Researcher: The target is 7,8-dihydroneopterin aldolase from bacteria, an enzyme of folate biosynthesis, and the chain shown may be one domain of it. Target sequence: MTKARRLGARPAEAQDEILIQGIRIPCALGVTATERKMRRPVLVDLELGLDLERAGITDRLSDTVDYGAVYQVVEEVANQRDYRLVESLCEEIIEAIFDAFPVDEIQITARKFAPLAGSVEHTGVRLRRYRSV
The binder is a minibinder of 94 residues. Starting design: MENLSREERAEALRRAFAEAIARIRAEVLSPDDALDFEVEPSEDEDFLTLTVTFNGEELRLRVKDQNDPSQAFRIRVTAAYIARRLRRALRERQ

Modelled complex:
Amino acid sequence: MTKARRLGARPAEAQDEILIQGIRIPCALGVTATERKMRRPVLVDLELGLDLERAGITDRLSDTVDYGAVYQVVEEVANQRDYRLVESLCEEIIEAIFDAFPVDEIQITARKFAPLAGSVEHTGVRLRRYRSV
Amino acid sequence: MENLSREERAEALRRAFAEAIARIRAEVLSPDDALDFEVEPSEDEDFLTLTVTFNGEELRLRVKDQNDPSQAFRIRVTAAYIARRLRRALRERQ
Repeated sequence: MTKARRLGARPAEAQDEILIQGIRIPCALGVTATERKMRRPVLVDLELGLDLERAGITDRLSDTVDYGAVYQVVEEVANQRDYRLVESLCEEIIEAIFDAFPVDEIQITARKFAPLAGSVEHTGVRLRRYRSV
Repeated sequence: MENLSREERAEALRRAFAEAIARIRAEVLSPDDALDFEVEPSEDEDFLTLTVTFNGEELRLRVKDQNDPSQAFRIRVTAAYIARRLRRALRERQ
């Protein structure tokens, strides 16, 4: 399986996207062992780039990506181990989605709440990757 | 009643991961590479611990202890993760 590529590949044409917004998953996430003892919600938004014209014509689930299956991938990746950095969680989610679904581009936004003792409500990252050849 | 099936579920998972691991051995590894795994109970009763050992190094993963229609898909997701981790390790040996 190919490694996801960073921005700079030539996908610049307008591409249809599937939106999966507001995914809440418990994850053992944090730099310290204390933070990782409790699985807390991470909020994940996904935008998946692929051609949706055929699904729009055929009205068949097999011609698009099943949102429930994507959620299951996100959940499985989040459960399978502890993560120190939200960046690492996101990279593994991206790779798992590329492995499982015929999408060309993935943008992920992930947020964790209250990572600093009362100073910041949440922090997060946004990554964009393109399927490698 | 705890279902008799915790041990039976663990055994079913071992069989399924044995198939996945065999595929990884054939597709990713050379004959000189050692790849083994164990499935054991964990403190969280919702999960089992899958320990994958590659040339003496361990990767410990949590897998759901749930026999539902999604189990086969979850196993494929975990197997793909294992394969990616092993490919990274092999590249780093160069």
What does the site look like?

Modeller: It is mostly two target helices. One offers A69, Q72, V73, E75, E76, V77, N79 and Q80, the other E92, E95, A96, D99 and A100, with A28, R39, R81, D82 and F101 in nearby loops. So there is a small nonpolar patch around A69, V73, A100 and F101, ringed by many acids and two arginines. The binder meets it with strand 3, helix 2 and some loops. Every structure and outcome here is a computed estimate, not a measurement, and would need experiments to confirm it.

Researcher: Step 1 is R62Q/R74L/Y81Q. In the starting design, R62 on strand 3 bonds to the target's N79 and R81 backbones, pairs backbone to backbone with Q80, and forms a salt bridge with D82. On helix 2, R74 lies against the target's E76, while Y81 covers Q80 and E92 and bonds to R81. Is the variant a tighter or a looser binder?

Modeller: Looser, by a large predicted margin, so the starting design remains the best design so far. Q62 keeps the backbone pairing and its packing against the target's Q80, but not the D82 salt bridge. L74 shifts to Q72, and Q81 bonds to Q80. A neutral glutamine cannot replace arginine's charge, which probably hurts, though three substitutions share the result.

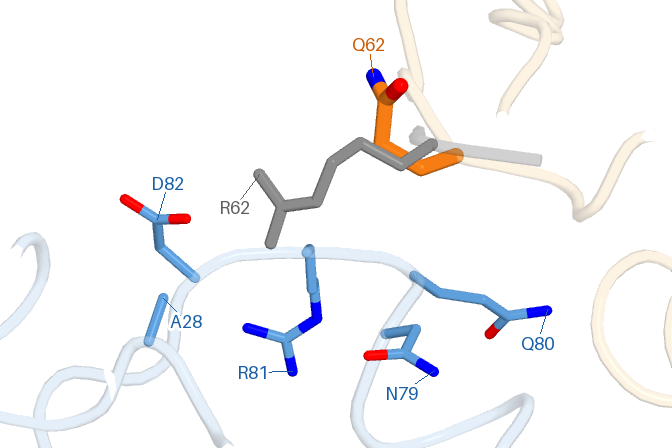
Close-up of R62Q, with the old side chain in gray, the new one in orange and the target's A28, N79, Q80, R81 and D82 in blue. In every panel, a dashed line is a polar contact in that particular model; the text follows the consensus of the predictions, so the two can differ.

Researcher: Step 2 is T78V/R85V, both on helix 2. T78 hydrogen-bonds to the target's E76, and R85 sits near the target's R81, which has the same charge. Does the variant gain or lose affinity?

Modeller: Neither; predicted affinity is about unchanged, and the starting design stays in place. V78 now rests against the target's E76, and V85 has no steady contact. Losing a hydrogen bond and relieving a repulsion may offset each other, but the pair can't show that.

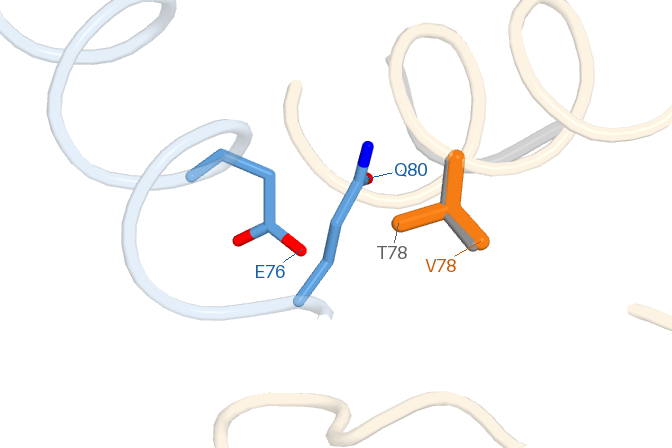
Close-up of T78V beside the target's E76 and Q80.

Researcher: Step 3 is R60Q/L61E/R62S, all on strand 3. R60 and L61 only graze the target's Q80 and R81; R62 has the bonds, pairing and D82 salt bridge described before. Beneficial, detrimental or neutral?

Modeller: Detrimental, with a large predicted loss, so nothing is carried forward. The variant's placement on the target is too uncertain to read new contacts from. One likely factor is that serine is short and uncharged, so it can't pair with the target's D82 as R62 does.

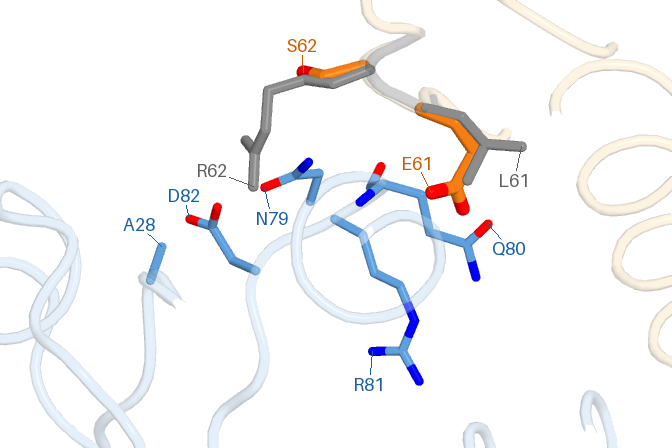
Close-up of R62S and L61E, with the variant laid onto the earlier design's pose, near the target's A28, N79, Q80, R81 and D82.

Researcher: Step 4 is F47W/R62Q. F47, in a loop, lies against the target's R39 and N79, and R62 is the same arginine as before. Can I order this one without worrying about losing binding?

Modeller: No, binding likely drops, and by a lot; the starting design still leads. W47 keeps the target's N79 but not R39. Q62 again keeps only its pairing and packing with Q80, and S70 loses a hydrogen bond to Q72. The missing charge at 62 is a plausible cause, though W47 may contribute.

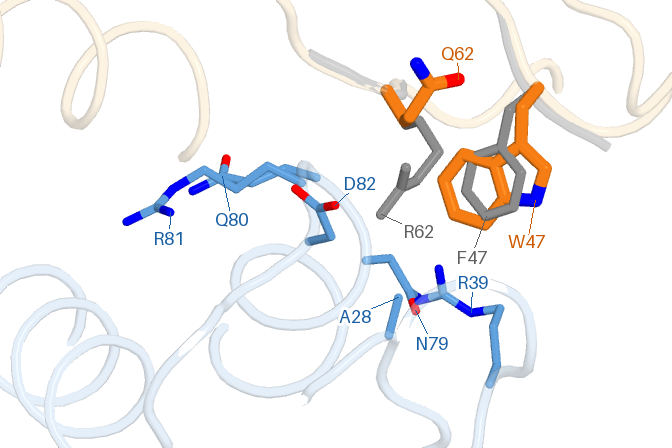
Close-up of R62Q and F47W, with the target's A28, R39, N79, Q80, R81 and D82.

Researcher: Step 5 is F47A/K64M, two loop positions. F47 covers the target's R39 and N79, and K64 makes a salt bridge with E75. Any binding benefit?

Modeller: None. It's a predicted liability, and a large one, so the best design so far is unchanged. A47 has no steady contact, and M64 merely brushes the target's E76. R62, though unaltered, loses its bonds to the N79 and R81 backbones. Alanine is probably too small to fill phenylalanine's place, and methionine has no charge to offer E75.

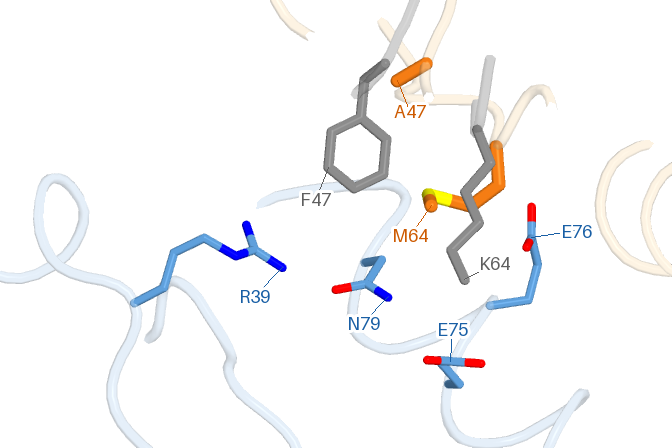
Close-up of K64M and F47A, with the target's R39, E75, E76 and N79.

Researcher: Step 6 is R74Y/Y81R on helix 2. R74 lies against the target's E76; Y81 covers Q80 and E92 and bonds to R81. Tighter or looser?

Modeller: Looser, a plain predicted loss, and the starting design holds. Y74 stays against the target's E76 and adds a hydrogen bond to Q80. The binder's new R81 gains a salt bridge with E92 and hydrogen bonds to Q80, Y83 and the V77 backbone. But it also sits near the target's own R81, and the binder's R88 loses its salt bridge with E92. Repulsion between the two arginines may cancel the gains.

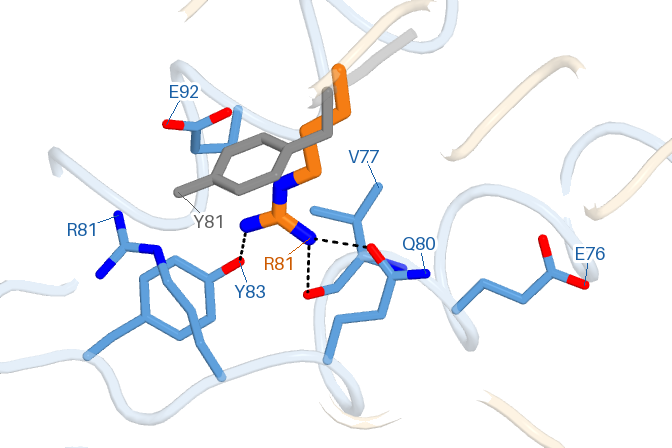
Close-up of Y81R, with the target's E76, V77, Q80, R81, Y83 and E92.

Researcher: Step 7 is L61I/R74K/Y81F. L61 grazes the target's Q80 and R81, R74 lies against E76, and Y81 has the contacts just described. Does affinity rise or fall?

Modeller: It falls, by a large predicted amount, so the starting design is kept. I61 now packs against the target's Q80, K74 stays on E76, and F81 still covers Q80 and E92. What F81 lacks is the hydrogen bond to the target's R81, since phenylalanine has no hydroxyl. That may matter, but R88 also loses its E92 salt bridge, and the three substitutions can't be separated.

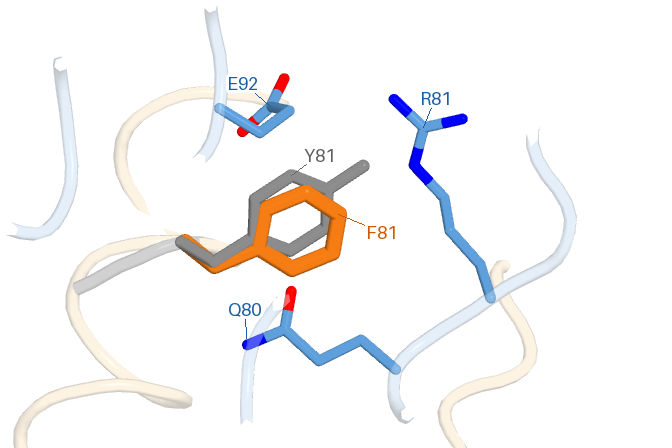
Close-up of Y81F, with the target's Q80, R81 and E92.

Researcher: Step 8 is K64F/Q66R, in one loop. K64 makes the salt bridge with the target's E75, and Q66 has no steady contact. Which label fits: beneficial, detrimental or neutral?

Modeller: Beneficial, by a plain predicted margin. This variant becomes the best design so far. F64 spreads over the target's E75, E76 and N79, while R66 takes over the salt bridge with E75. R74 also gains a salt bridge with E75 and packing on Q72, though S70 loses its hydrogen bond to Q72. The likely reason is that the loop gains an aromatic surface without giving up its positive charge.

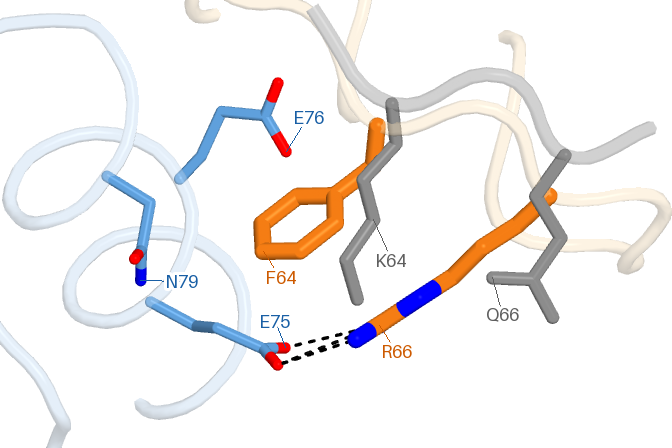
Close-up of K64F and Q66R, with the target's E75, E76 and N79.

Researcher: Step 9 starts from that design: I21M/F64K. I21, on helix 1, has no steady target contact; F64 covers the target's E75, E76 and N79. Safe to order without losing binding?

Modeller: No, binding is predicted to drop plainly, so F64 stays. M21 still touches nothing steadily. K64 recovers the salt bridge with the target's E75, but R66 and R74 both lose theirs with that residue. Lysine seems to duplicate a charge the neighbours already supply, at the cost of the aromatic ring.

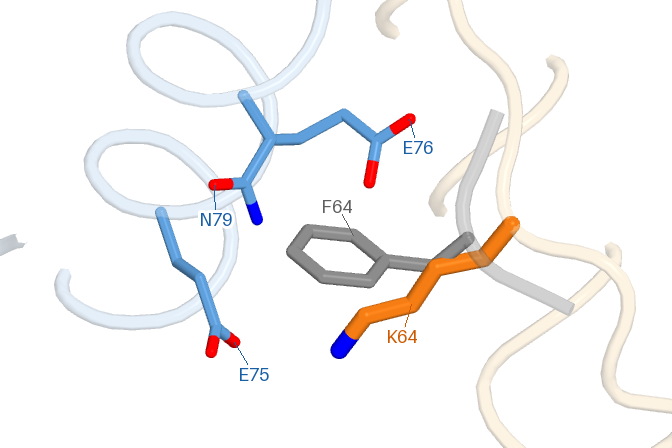
Close-up of F64K, with the target's E75, E76 and N79.

Researcher: Step 10 is F47M/F73E. F47 lies against the target's R39 and N79. F73, on helix 2, is buried among A69, Q72, V73, A100 and F101. Any benefit?

Modeller: No, a large predicted loss; the design from step 8 still leads. M47 only skims the target's N79, and E73 only skims V73 and A100. Small gains elsewhere, such as L61 against Q80, don't make up for it. A charged glutamate is a poor match for a nonpolar patch, which probably explains much of the fall.

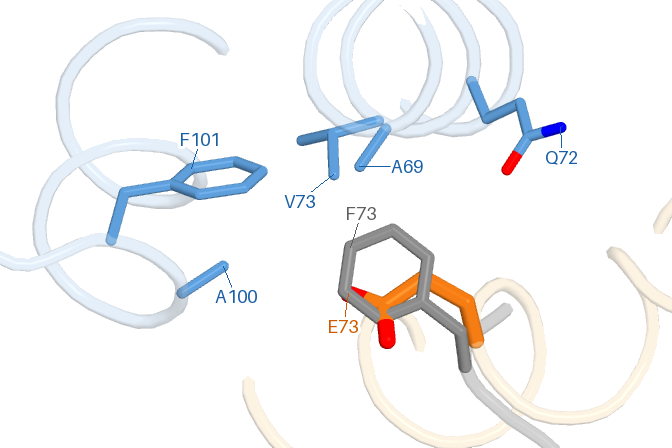
Close-up of F73E, with the target's A69, Q72, V73, A100 and F101.

Researcher: Step 11 is F64L/F73L/Y81V. F64 covers the target's E75, E76 and N79, F73 fills the nonpolar patch, and Y81 covers Q80 and E92 and bonds to R81. Tighter or looser than the best design so far?

Modeller: Looser, a plain predicted loss, so all three aromatics are retained. L64 reaches only the target's E75, L73 only A69 and V73, and V81 just brushes Q80. R74 and R88 also lose salt bridges, with E75 and E92. Smaller side chains probably cover less of the surface, but the shares can't be divided.

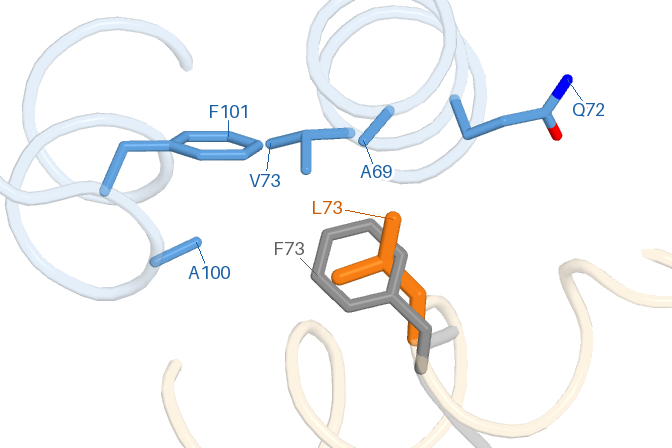
Close-up of F73L, with the target's A69, Q72, V73, A100 and F101.

Researcher: Step 12 is F64Y/R74E/R85I. F64 has the same contacts as before, R74 packs on the target's Q72 and makes salt bridges with E75 and E76, and R85 sits near the like-charged R81. Is affinity gained or lost?

Modeller: Lost, and heavily, according to the prediction; the step 8 design stays. Y64 keeps every contact of F64 and adds a hydrogen bond to the target's N79, while I85 touches nothing steadily. E74, however, now faces E76 with the same negative charge. That reversal is the likeliest problem.

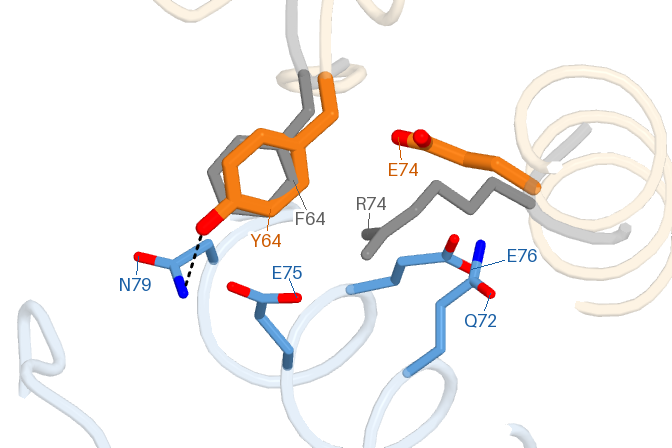
Close-up of F64Y and R74E, with the target's Q72, E75, E76 and N79.

Researcher: Step 13 is F47Y/R62N/S70H. F47 lies on the target's R39 and N79, R62 has its backbone bonds and D82 salt bridge, and S70 grazes Q72. What label does it get?

Modeller: Detrimental, with a large predicted drop, so none of it is adopted. Y47 packs on and bonds to the target's N79 but leaves R39. N62 keeps a bond to the N79 backbone and the pairing with Q80, yet loses R81 and D82. H70 packs on Q72. Asparagine is shorter than arginine and uncharged, a probable contributor.

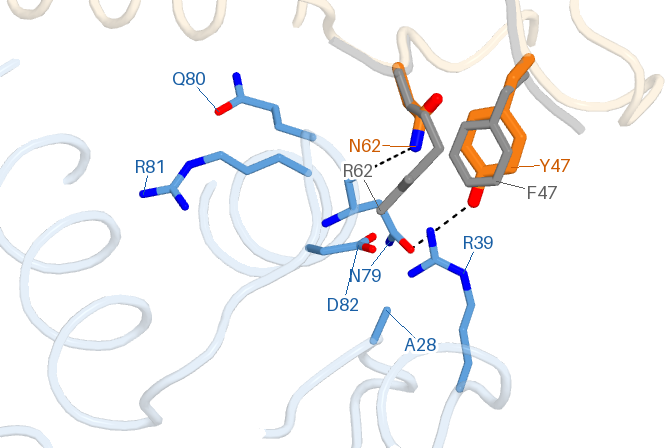
Close-up of R62N and F47Y, with the target's A28, R39, N79, Q80, R81 and D82.

Researcher: Step 14 is R60H/R74H. R60 grazes the target's Q80, and R74 packs on Q72 and bridges E75 and E76. Could I order it with confidence that binding holds?

Modeller: No, a plain drop is expected, and the step 8 design remains. H60 skims the target's Q80 and R81. H74 still packs on Q72 and E76 and hydrogen-bonds to E76, but both salt bridges are gone. Histidine is mostly uncharged at neutral pH, so weaker pairing with the acids is a reasonable inference.

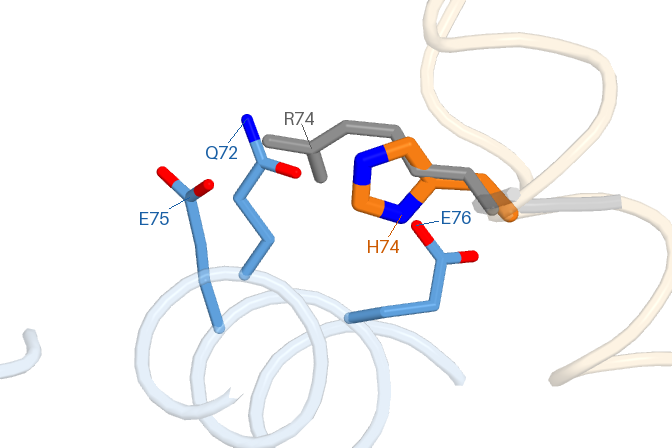
Close-up of R74H, with the target's Q72, E75 and E76.

Researcher: Step 15 is D46E/A83R/R85V. D46 grazes the target's R39, A83 has no steady contact, and R85 sits near the like-charged R81. Any benefit from this set?

Modeller: Yes, a plain predicted benefit, and this becomes the best design so far. Yet none of the three new side chains touches the target steadily. R66 adds a salt bridge with the target's E76, while F64 gives up E75 and E76 and F47 gives up N79. Removing the repulsion at 85 may help, but R85V made no difference alongside T78V in step 2, so the contacts leave the gain largely unexplained.

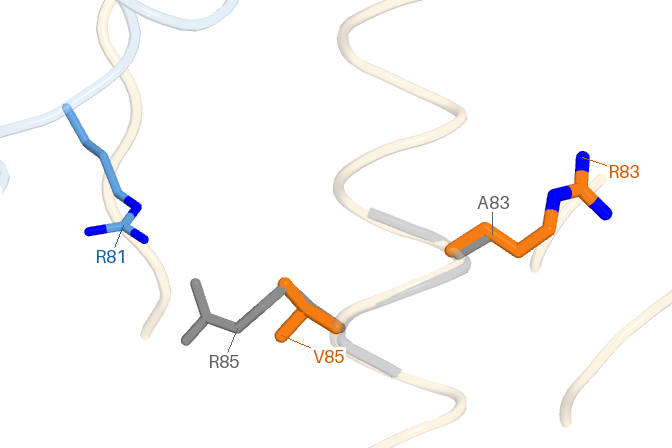
Close-up of R85V and A83R, with the target's R81.

Researcher: Step 16 builds on that with D68N/A80S. D68 has no steady contact, and A80, on helix 2, grazes the target's D99. Tighter or looser?

Modeller: Looser, by a large predicted margin, so the step 15 design stands. Oddly, S80 gains a hydrogen bond to the target's D99, N68 brushes Q72, and F64 returns to E75 and E76. Against that, F73 loses A100 and R74 loses its packing on Q72. Those losses look too modest for such a fall; the contacts don't explain it.

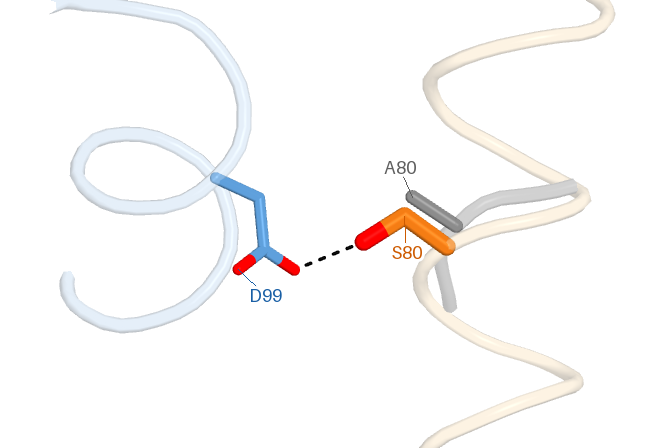
Close-up of A80S, with the target's D99.

Researcher: Step 17 is L59N/Q71P/R91A. None of these has a steady target contact; L59 is on strand 3, the other two on helix 2. Does the variant gain or lose affinity?

Modeller: It loses a great deal, by prediction, and the best design so far is unchanged. The new residues don't touch the target either, but R74 loses its packing on Q72 and its salt bridge with E75. Proline tends to disrupt helices, so P71 may disturb the helix that carries R74.

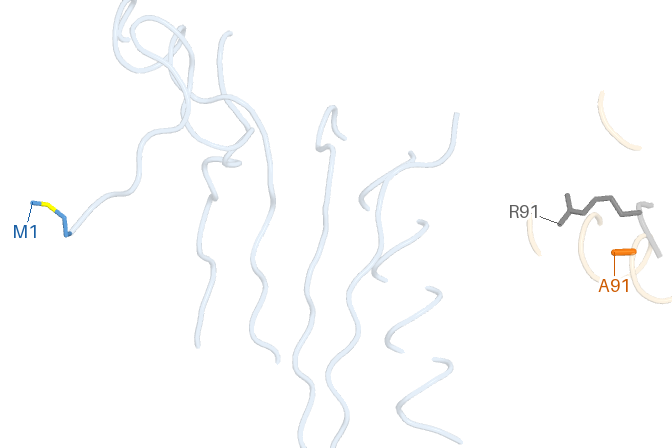
Close-up of R91A, with the target's M1.

Researcher: Step 18 is S70N/R76Q on helix 2. S70 grazes the target's Q72, and R76 has no steady contact. Beneficial, detrimental or neutral?

Modeller: Detrimental, a plain predicted loss, so both originals stay. N70 now packs on the target's Q72, and Q76 touches nothing steadily. Meanwhile R66 loses its salt bridge with E76, and R74 loses E75 and its packing on Q72. Fewer charge pairs with the acids probably outweigh the new contact.

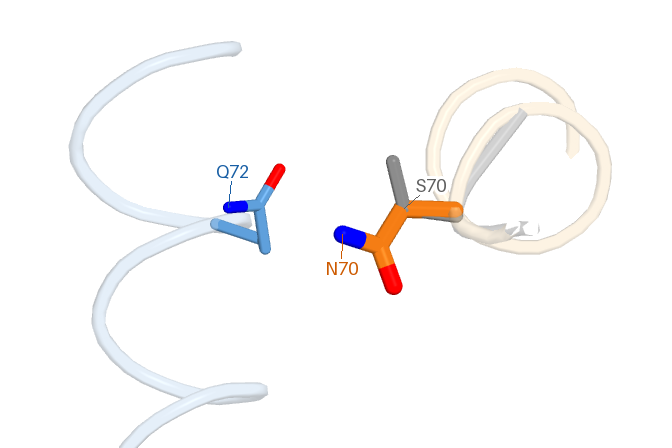
Close-up of S70N, with the target's Q72.

Researcher: Step 19 is F73W/R74E/R91K. F73 packs among the target's A69, Q72, V73 and A100, R74 bridges E75 and E76, and R91 has no steady contact. Would ordering it risk binding?

Modeller: Yes, binding likely drops sharply, so it is set aside. W73 keeps all of F73's contacts and adds the target's F101 and a hydrogen bond to Q72. K91 touches nothing steadily. E74 faces E76 with a like charge, as in step 12, and the salt bridges of R66 with E76 and R88 with E92 vanish too. Charge reversal at 74 is again the likeliest culprit.

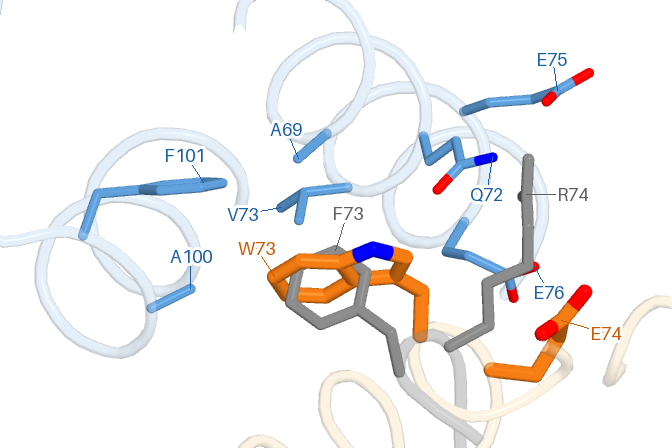
Close-up of F73W and R74E, with the target's A69, Q72, V73, E75, E76, A100 and F101.

Researcher: Which design comes out on top overall?

Modeller: The one from step 15, predicted to bind better than the start. It carries D46E/K64F/Q66R/A83R/R85V. Its sequence: MENLSREERAEALRRAFAEAIARIRAEVLSPDDALDFEVEPSEDEEFLTLTVTFNGEELRLRVFDRNDPSQAFRIRVTAAYIRRVLRRALRERQ

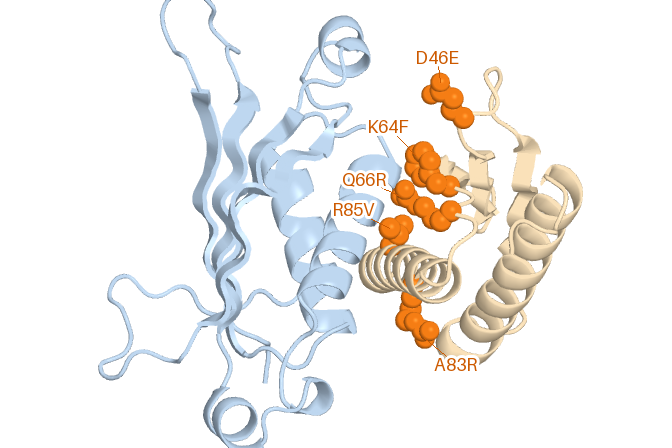
The whole final complex, with the target in pale blue, the binder in pale orange and the side chains that differ from the start as orange spheres.

Researcher: So what does this target want from a binder?

Modeller: The predictions favor positive charge facing its acids and an aromatic in its nonpolar patch. On the binder, R62 reaches the target's D82 and the N79 and R81 backbones; glutamine, serine and asparagine there all came with large losses, though always in company. R74 and R66 pair with E75 and E76. Every replacement of R74 sat in a losing set, and glutamate did so heavily both times. R84 and R88 pair with E92, and R84 also with D99, but neither was varied.

Researcher: And the aromatics?

Modeller: F73 suits the patch of A69, V73 and A100: glutamate and leucine fared worse, while tryptophan was tried only beside R74E, so it stays open. Y81 offers both a ring and a hydrogen bond to the target's R81, and no substitute did better. F64 is favored over lysine, with R66 supplying the charge. Changes at F47 always came with large losses, again never alone.

Researcher: What should be avoided?

Modeller: Acidic side chains facing the target's E75 and E76, charge in the nonpolar patch, and probably proline within helix 2. An arginine at 85, near the target's R81, appears dispensable, since valine was neutral in one set and part of a gain in another. Residues without contacts still deserve care, because some sets of them were predicted to cost a lot.